Designing a minibinder for a Filimonas zeae helix-turn-helix protein

This site asks a binder to cover nonpolar side chains set among charged and polar ones, spread over helices and the loops between them. Burying the first kind is favorable, while burying the second usually costs energy unless a partner replaces the lost water. The target is the Cro/C1-type HTH DNA-binding domain-containing protein from Filimonas zeae, or possibly one domain of it, and the binder has 81 residues. Every structure and outcome here comes from a model's prediction, with nothing measured at the bench.

Target: MITEPPFSTAKKLIDSGHIQNIKDLLDTVPKTRLARAMKTAPERFNKLIENPPLFTFEDAYKIADLIGVDERTLVLIIHEEKVRQQQFKEKAQKTKTKK

Starting binder: NEKEKFLEFLEKVMKSKVAEEIKKIAKEVGVDDEEELKIIVDNALLKYVDLRLYKGLSEEEAKKRVKKYIEEFYEYYLEIQ

A model of the two together, with the target as the first chain:
């Protein structure tokens, strides 16, 4: 567990329900700091962020351990991002077809 | 409470024969690498839970849709490699 900002801030915001998706998490903990803490190459971590379905449960557990929150909470946070991206794709397709 | 229902059911599914069936389906599609299996099975489990809890599908119908989902996901996965 990392007890310093921005990780300690992320813990408070997750526990209070203010962070509910990966985007809000990354607004609190910059991706370069998170990738470094996870010991993941920045290029690979960017790929995970750009393609959320690539996150495994093990990836979620690692992030949860770093922040000091329930492992299952991170599974939900990442799952919400997967769902959000699918809904965005559906809306964008509707917009394109109406042009 | 909705989030707790999702997590409780996910945990139950992960320990059930459905999880083994999903892994078998992924292997039948052609996923042989263990790391690829982790990625695909994790997403298939989440999809299964969504179908069961939020779409109200039966176990049988959810598994049929999960098989199609795995085929499409593996194609996507290979494309972004």
């Amino acid at each position: 567990m990392i007890t310093e900002p921005p990780f300690s801030t992320a813990k408070k915001l997750i526990d209070s329900g203010h962070i509910q998706n990966i985007k809000d998490l990354l607004d609190t903990v910059p991706k370069t700091r998170l990738a470094r803490a996870m010991k993941t190459a920045p290029e690979r971590f960017n790929k995970l962020i750009e393609n959320p379905p690539l996150f495994t449960f093990e990836d979620a557990y690692k992030i949860a351990d770093l922040i000091g929150v329930d492992e299952r909470t991170l599974v939900l946070i990442i799952h919400e991002e997967k769902v959000r991206q699918q809904q965005f794709k559906e809306k964008a397709q509707k917009t394109k077809t109406k042009k | 409470n909705e989030k707790e229902k999702f997590l409780e059911f996910l945990e139950k599914v992960m320990k059930s024969k459905v999880a083994e069936e999903i892994k078998k389906i992924a292997k039948e599609v052609g996923v042989d690498d263990e790391e690829e299996l982790k990625i695909i099975v994790d997403n298939a489990l989440l999809k299964y839970v969504d179908l069961r809890l939020y779409k109200g599908l039966s176990e049988e119908e959810a598994k049929k849709r999960v098989k199609k989902y795995i085929e499409e996901f593996y194609e996507y996965y290979l494309e972004i490699q």

Binder helices 1, 3 and 4 form the starting interface. All mutations are in the binder, and each candidate is compared with the parent sequence, the best design so far. Mutations come in pairs, so blame or credit for either one is an inference.

All told, the Tyr69 to Phe and Tyr76 to Trp variant is predicted to bind more strongly. Position 69 has no lasting target contact either way. On helix 4, Tyr76 hydrogen-bonds to target Asn51, whereas Trp76 lies across target Asn51, Pro53 and Leu54. The broader ring plausibly buries enough nonpolar surface to repay the lost bond. Both mutations enter the parent sequence.

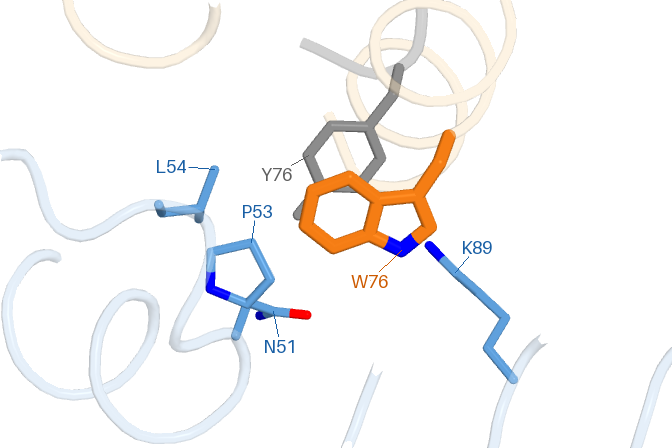
Tyr76 to Trp beside target Asn51, Pro53 and Leu54, with the old side chain gray, the new one orange and target residues blue. These views use one predicted model apiece and draw its polar contacts as dashes; only those that persist from model to model count as bonds in the text.

A quick pass on Asp42 to Ile with Asn43 to Trp predicts much weaker binding. The model cannot place this candidate reliably. In the parent, these helix 3 residues hydrogen-bond to the target backbone, Asp42 at Phe57 and Asn43 at Pro53, and Asn43 also bonds to target Lys82. Nonpolar replacements probably leave those groups unsatisfied. The parent stays.

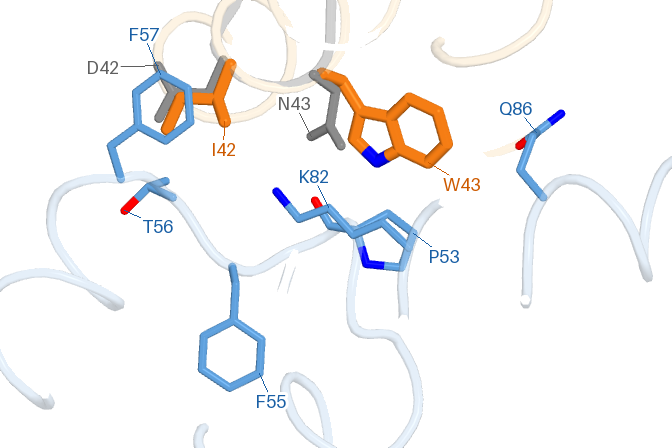
Asp42 to Ile and Asn43 to Trp, overlaid on the parent's pose near target Pro53, Phe57 and Lys82.

Met14 to Lys with Glu71 to Lys is about binding-neutral in the model. On helix 1, Lys14 still touches target Phe57, as methionine does, and adds a hydrogen bond to target Tyr61 without evident benefit. Position 71 stays off the interface. Neither mutation is kept.

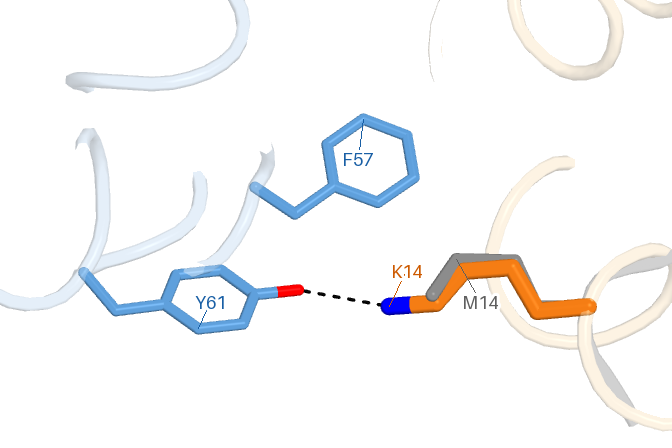
Met14 to Lys beside target Phe57 and Tyr61.

Overall, the Glu8 to Asp and Leu45 to Ile candidate is expected to bind far more strongly. Glu8 has no stable target contact, but the shorter Asp8 forms a salt bridge with target Arg72. Ile45 gives up leucine's faint touch on target Phe57, and binder Asp42 gains contact with target Thr56. The charge pair is the likeliest explanation, though Ile45 may contribute. Both are carried forward.

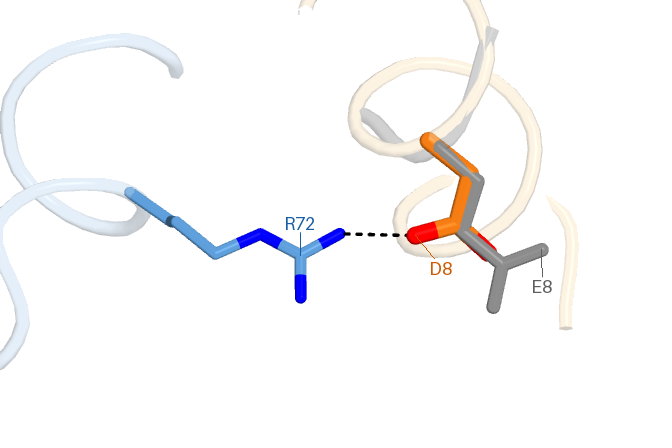
Glu8 to Asp beside target Arg72.

A first look at Leu7 to Ile with Phe73 to Ile suggests a large loss of predicted binding. Leu7 reaches target Arg72 and Leu76, but Ile7 keeps only Arg72. Ile73 merely grazes the target Pro53 that phenylalanine covers. Helix 3 gains contact with target Pro53 and Phe57 but loosens at Thr56 and Glu58. Isoleucine, branched near the backbone, seems to fill both spots poorly. The parent stands.

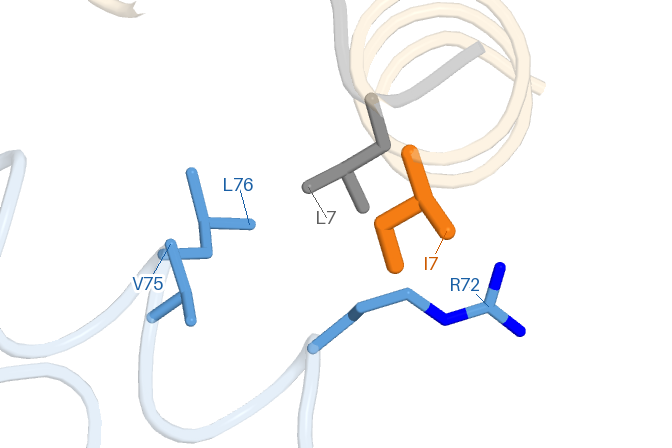
Leu7 to Ile among target Arg72, Val75 and Leu76.

Lys3 to Gly with Glu11 to Ala is a predicted loss for binding. Gly3 has little of lysine's contact with target Leu76, and Ala11 loses the salt bridge that Glu11 makes to target Arg72 in this parent. Glycine may also destabilize helix 1. Both are dropped.

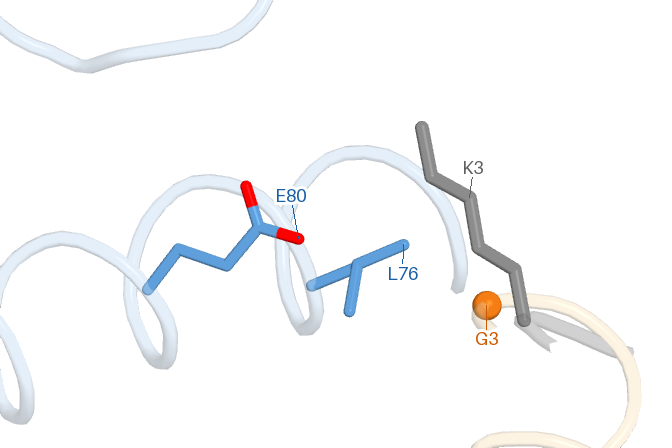
Lys3 to Gly near target Leu76 and Glu80.

On balance, the Lys3 to Ala and Met14 to Leu variant is modelled to bind about as well as the parent. Ala3 only brushes target Leu76, while Leu14 preserves the contact with target Phe57. Lysine's contact thus looks dispensable, which points to Ala11 or glycine's flexibility in the previous candidate. The parent is unchanged.

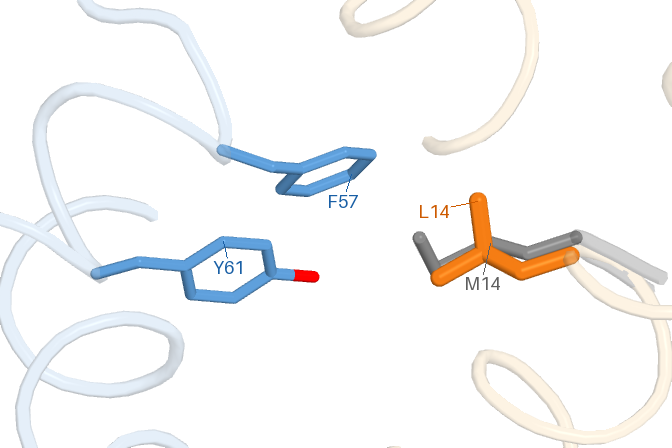
Met14 to Leu beside target Phe57 and Tyr61.

Screening Leu7 to Phe with Leu46 to Ala suggests weaker predicted binding. Phe7 keeps target Arg72 but trades Leu76 for Val75. Leu46 sits against target Phe57 and His79, which alanine scarcely reaches, probably leaving a gap. Binder residues 38, 39 and 80 also lose contacts. Neither mutation is adopted.

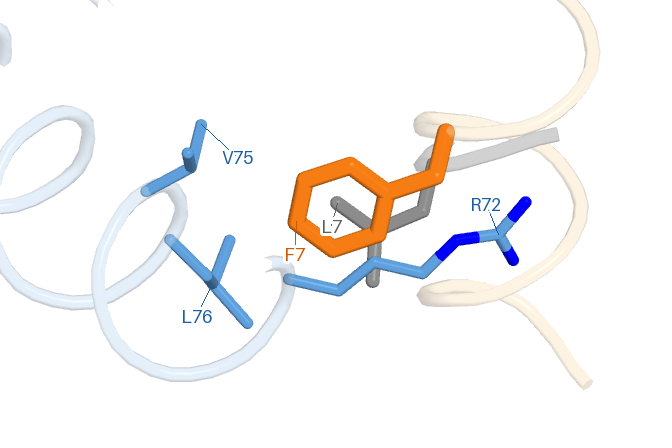
Leu7 to Phe among target Arg72, Val75 and Leu76.

Lys38 to Glu with Asp50 to Lys is a computed gain for binding. These charge reversals on helix 3 cost the salt bridge between Lys38 and target Glu58, and Glu38 rests against target Thr56 instead. Lys50 lies along target His79, which Asp50 hardly reaches in this parent, and binder Leu7 picks up target Val75. Better packing may outweigh the lost bridge, but the contacts do not settle why. Both join the parent sequence.

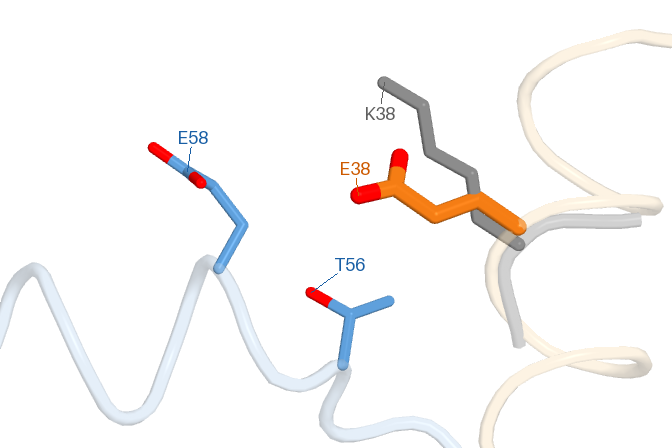
Lys38 to Glu near target Thr56 and Glu58.

Taken together, Glu11 to Lys and Leu46 to Phe are predicted to weaken binding greatly. Lys11 loses the salt bridge to target Arg72. Phe46 still meets target Phe57 and His79, but its bulk may nudge its neighbors, since binder Lys50 leaves His79 and Asp42 leaves target Thr56. The parent holds.

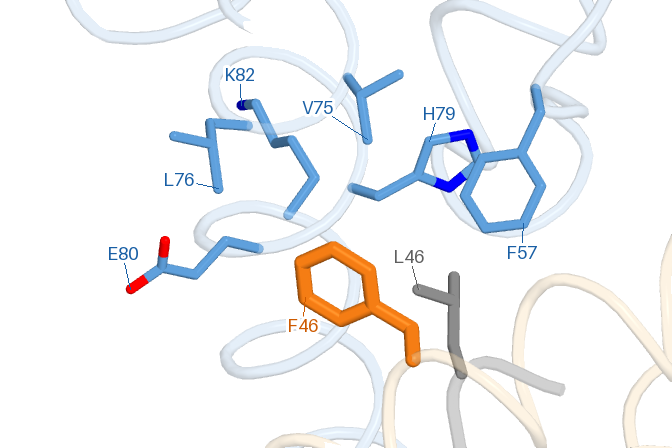
Leu46 to Phe near target Phe57 and His79.

A pass on Glu11 to Tyr with Asp42 to Ile points to much poorer predicted binding. Tyr11 touches target Arg72 but cannot pair with its charge. Ile42 touches target Phe57 but loses the backbone hydrogen bond and the Thr56 contact, and binder Leu46 slips off Phe57. Packing alone seems a poor substitute for these carboxylates. Both are discarded.

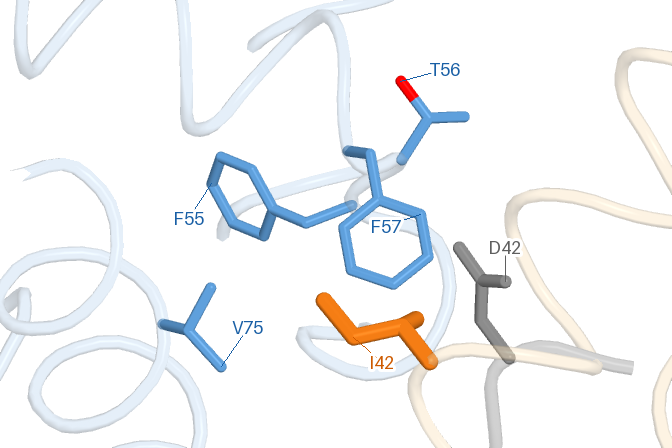
Asp42 to Ile near target Thr56 and Phe57.

Leu10 to Pro with Leu46 to Met is a large computed loss for binding. No trustworthy complex emerges. Both leucines contact target Phe57 in the parent. Proline lacks the backbone NH a helix needs and likely distorts helix 1, so this candidate says little about methionine. The parent remains.

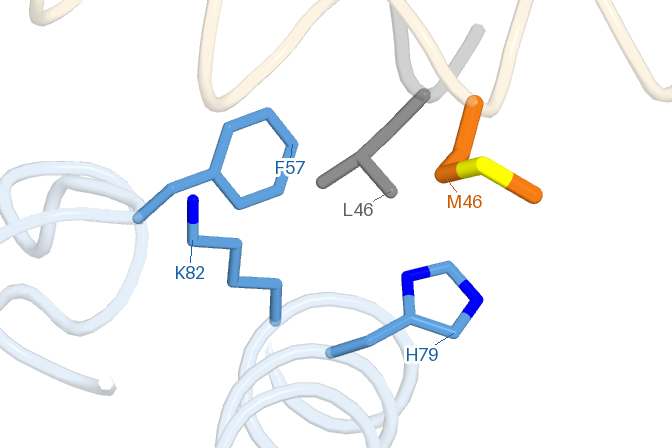
Leu46 to Met, overlaid on the parent's pose near target Phe57, His79 and Lys82.

All told, the Trp76 to Met and Gln81 to Asp variant is expected to bind far more weakly. In this parent, Trp76 spans target Asn51, Pro53, Leu54 and Lys89, while Met76 retains only Pro53. Asp81, at the binder's C-terminus, turns a glancing contact with target Lys47 into a salt bridge, which apparently cannot offset the missing ring. Neither is retained.

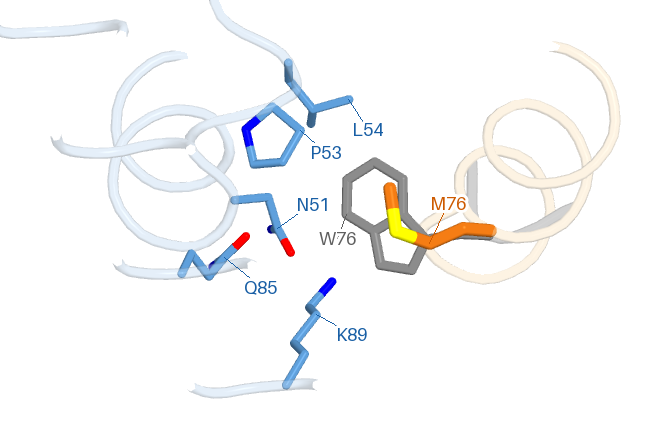
Trp76 to Met near target Asn51, Pro53, Leu54 and Lys89.

A quick check of Asp42 to Tyr with Ile80 to Val predicts a steep drop in binding. The binder's placement becomes uncertain. Tyrosine probably cannot fit where aspartate bonds to the backbone of target Phe57, and valine offers less surface to target Asn51 and Leu54 than isoleucine does. The parent stays.

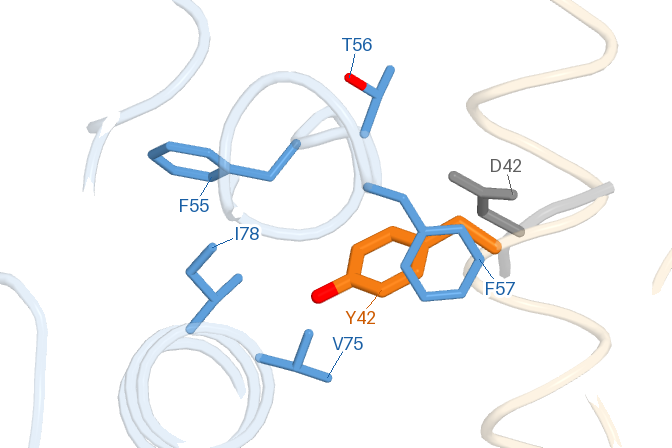
Asp42 to Tyr near target Phe55, Thr56 and Phe57.

Leu7 to Ile with Glu11 to Lys is a major predicted loss for binding. Ile7 keeps target Arg72 and Leu76 but loses Val75, and Lys11 brings positive charge close to Arg72. The binder shifts: its Asp8 loses the bridge to Arg72, its Leu10 leaves target Phe57, and its Glu38 approaches the like-charged target Glu58. Repulsion may drive the movement. Both mutations are dropped.

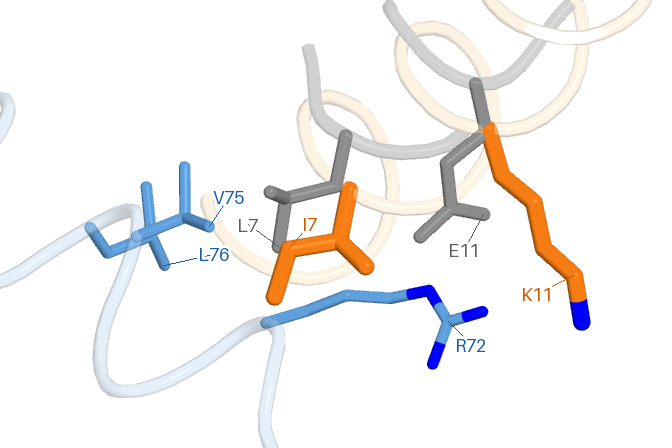
Leu7 to Ile and Glu11 to Lys beside target Arg72, Val75 and Leu76.

Overall, the Leu7 to Arg and Asn43 to His candidate is modelled to bind much more weakly. It has no dependable docked arrangement. Arg7 would bring positive charge to target Arg72 and the nonpolar Val75 and Leu76. Histidine may not reproduce asparagine's hydrogen bonds to the target's Pro53 backbone and Lys82. The parent stands.

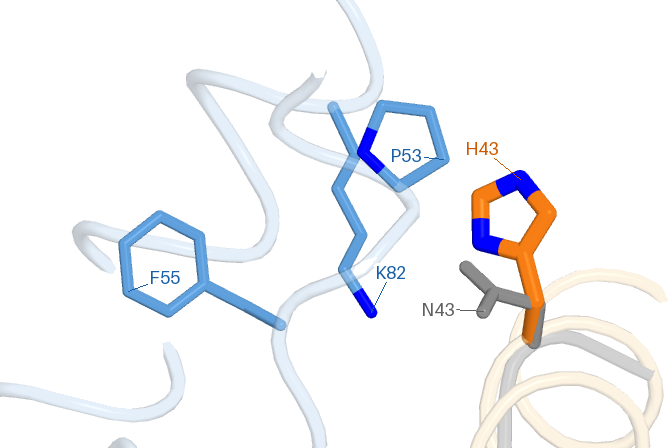
Asn43 to His, overlaid on the parent's pose near target Pro53, Phe55 and Lys82.

A look at Glu4 to Tyr with Ile80 to His suggests reduced binding in the model. Position 4 only skims target Arg72 either way. His80 gives up isoleucine's packing against target Asn51 and Leu54 for a faint touch on target Lys47, the more likely cause. Neither is kept.

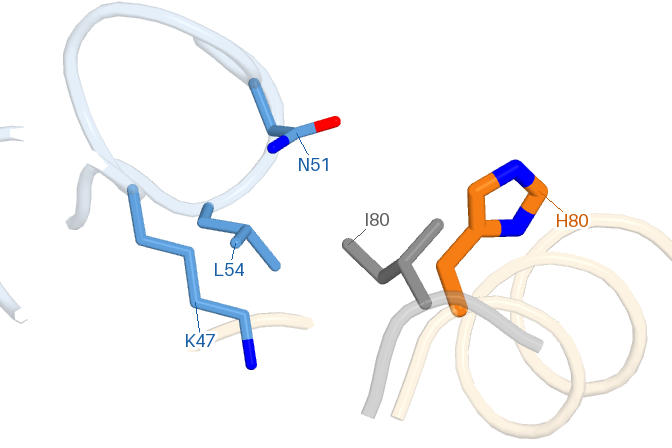
Ile80 to His near target Lys47, Asn51 and Leu54.

Leu10 to Glu with Lys50 to Met is a large predicted loss for binding. The model finds no convincing complex. Glu10 would put a charge where leucine meets target Phe57, probably an expensive burial. Whether methionine could replace lysine against target His79 remains open. The parent is unchanged.

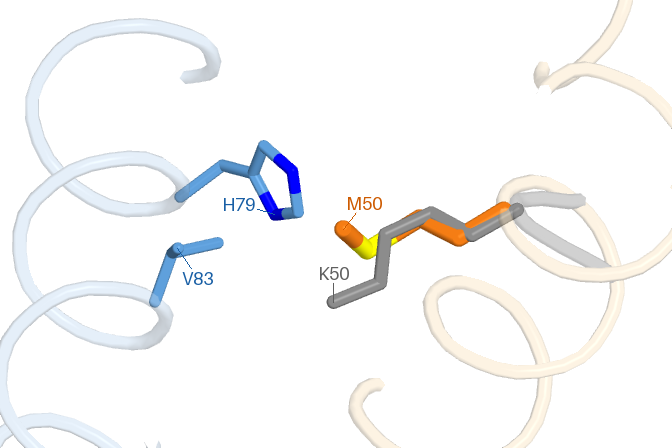
Lys50 to Met, overlaid on the parent's pose near target His79 and Val83.

The best design carries Glu8 to Asp, Lys38 to Glu, Leu45 to Ile, Asp50 to Lys, Tyr69 to Phe and Tyr76 to Trp. Its interface is modelled with confidence, and it is predicted to bind far better than the starting binder.

Final binder: NEKEKFLDFLEKVMKSKVAEEIKKIAKEVGVDDEEELEIIVDNAILKYVKLRLYKGLSEEEAKKRVKKFIEEFYEWYLEIQ

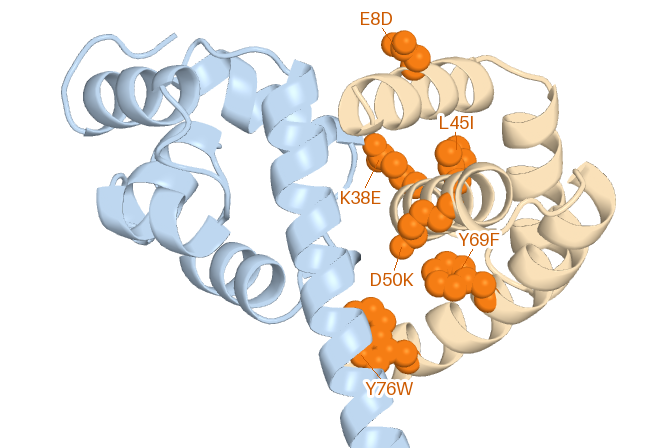
The final complex, with the target pale blue, the binder pale orange and side chains that differ from the start as orange spheres.

The predictions favor small polar side chains at binder positions 42 and 43, where Asp and Asn bond to the target backbone, and acids at 8 and 11 facing target Arg72. Around these they favor fitted nonpolar packing: Leu7 against target Val75 and Leu76, and Leu10 and Leu46 against target Phe57. On helix 4, they favor broad rings at 73 and 76, with Ile80 alongside, to cover the target's Asn51, Pro53 and Leu54. Glu38 and Lys50 are favored as a pair, while positions 3 and 14 tolerate some variation.

Since each mutation comes with a partner, the cautions are provisional. The predictions discourage positive charge near target Arg72, bulky or nonpolar replacements at 42 and 43, proline or charge at 10, resizing Leu46, and giving up the tryptophan at 76 for a salt bridge elsewhere.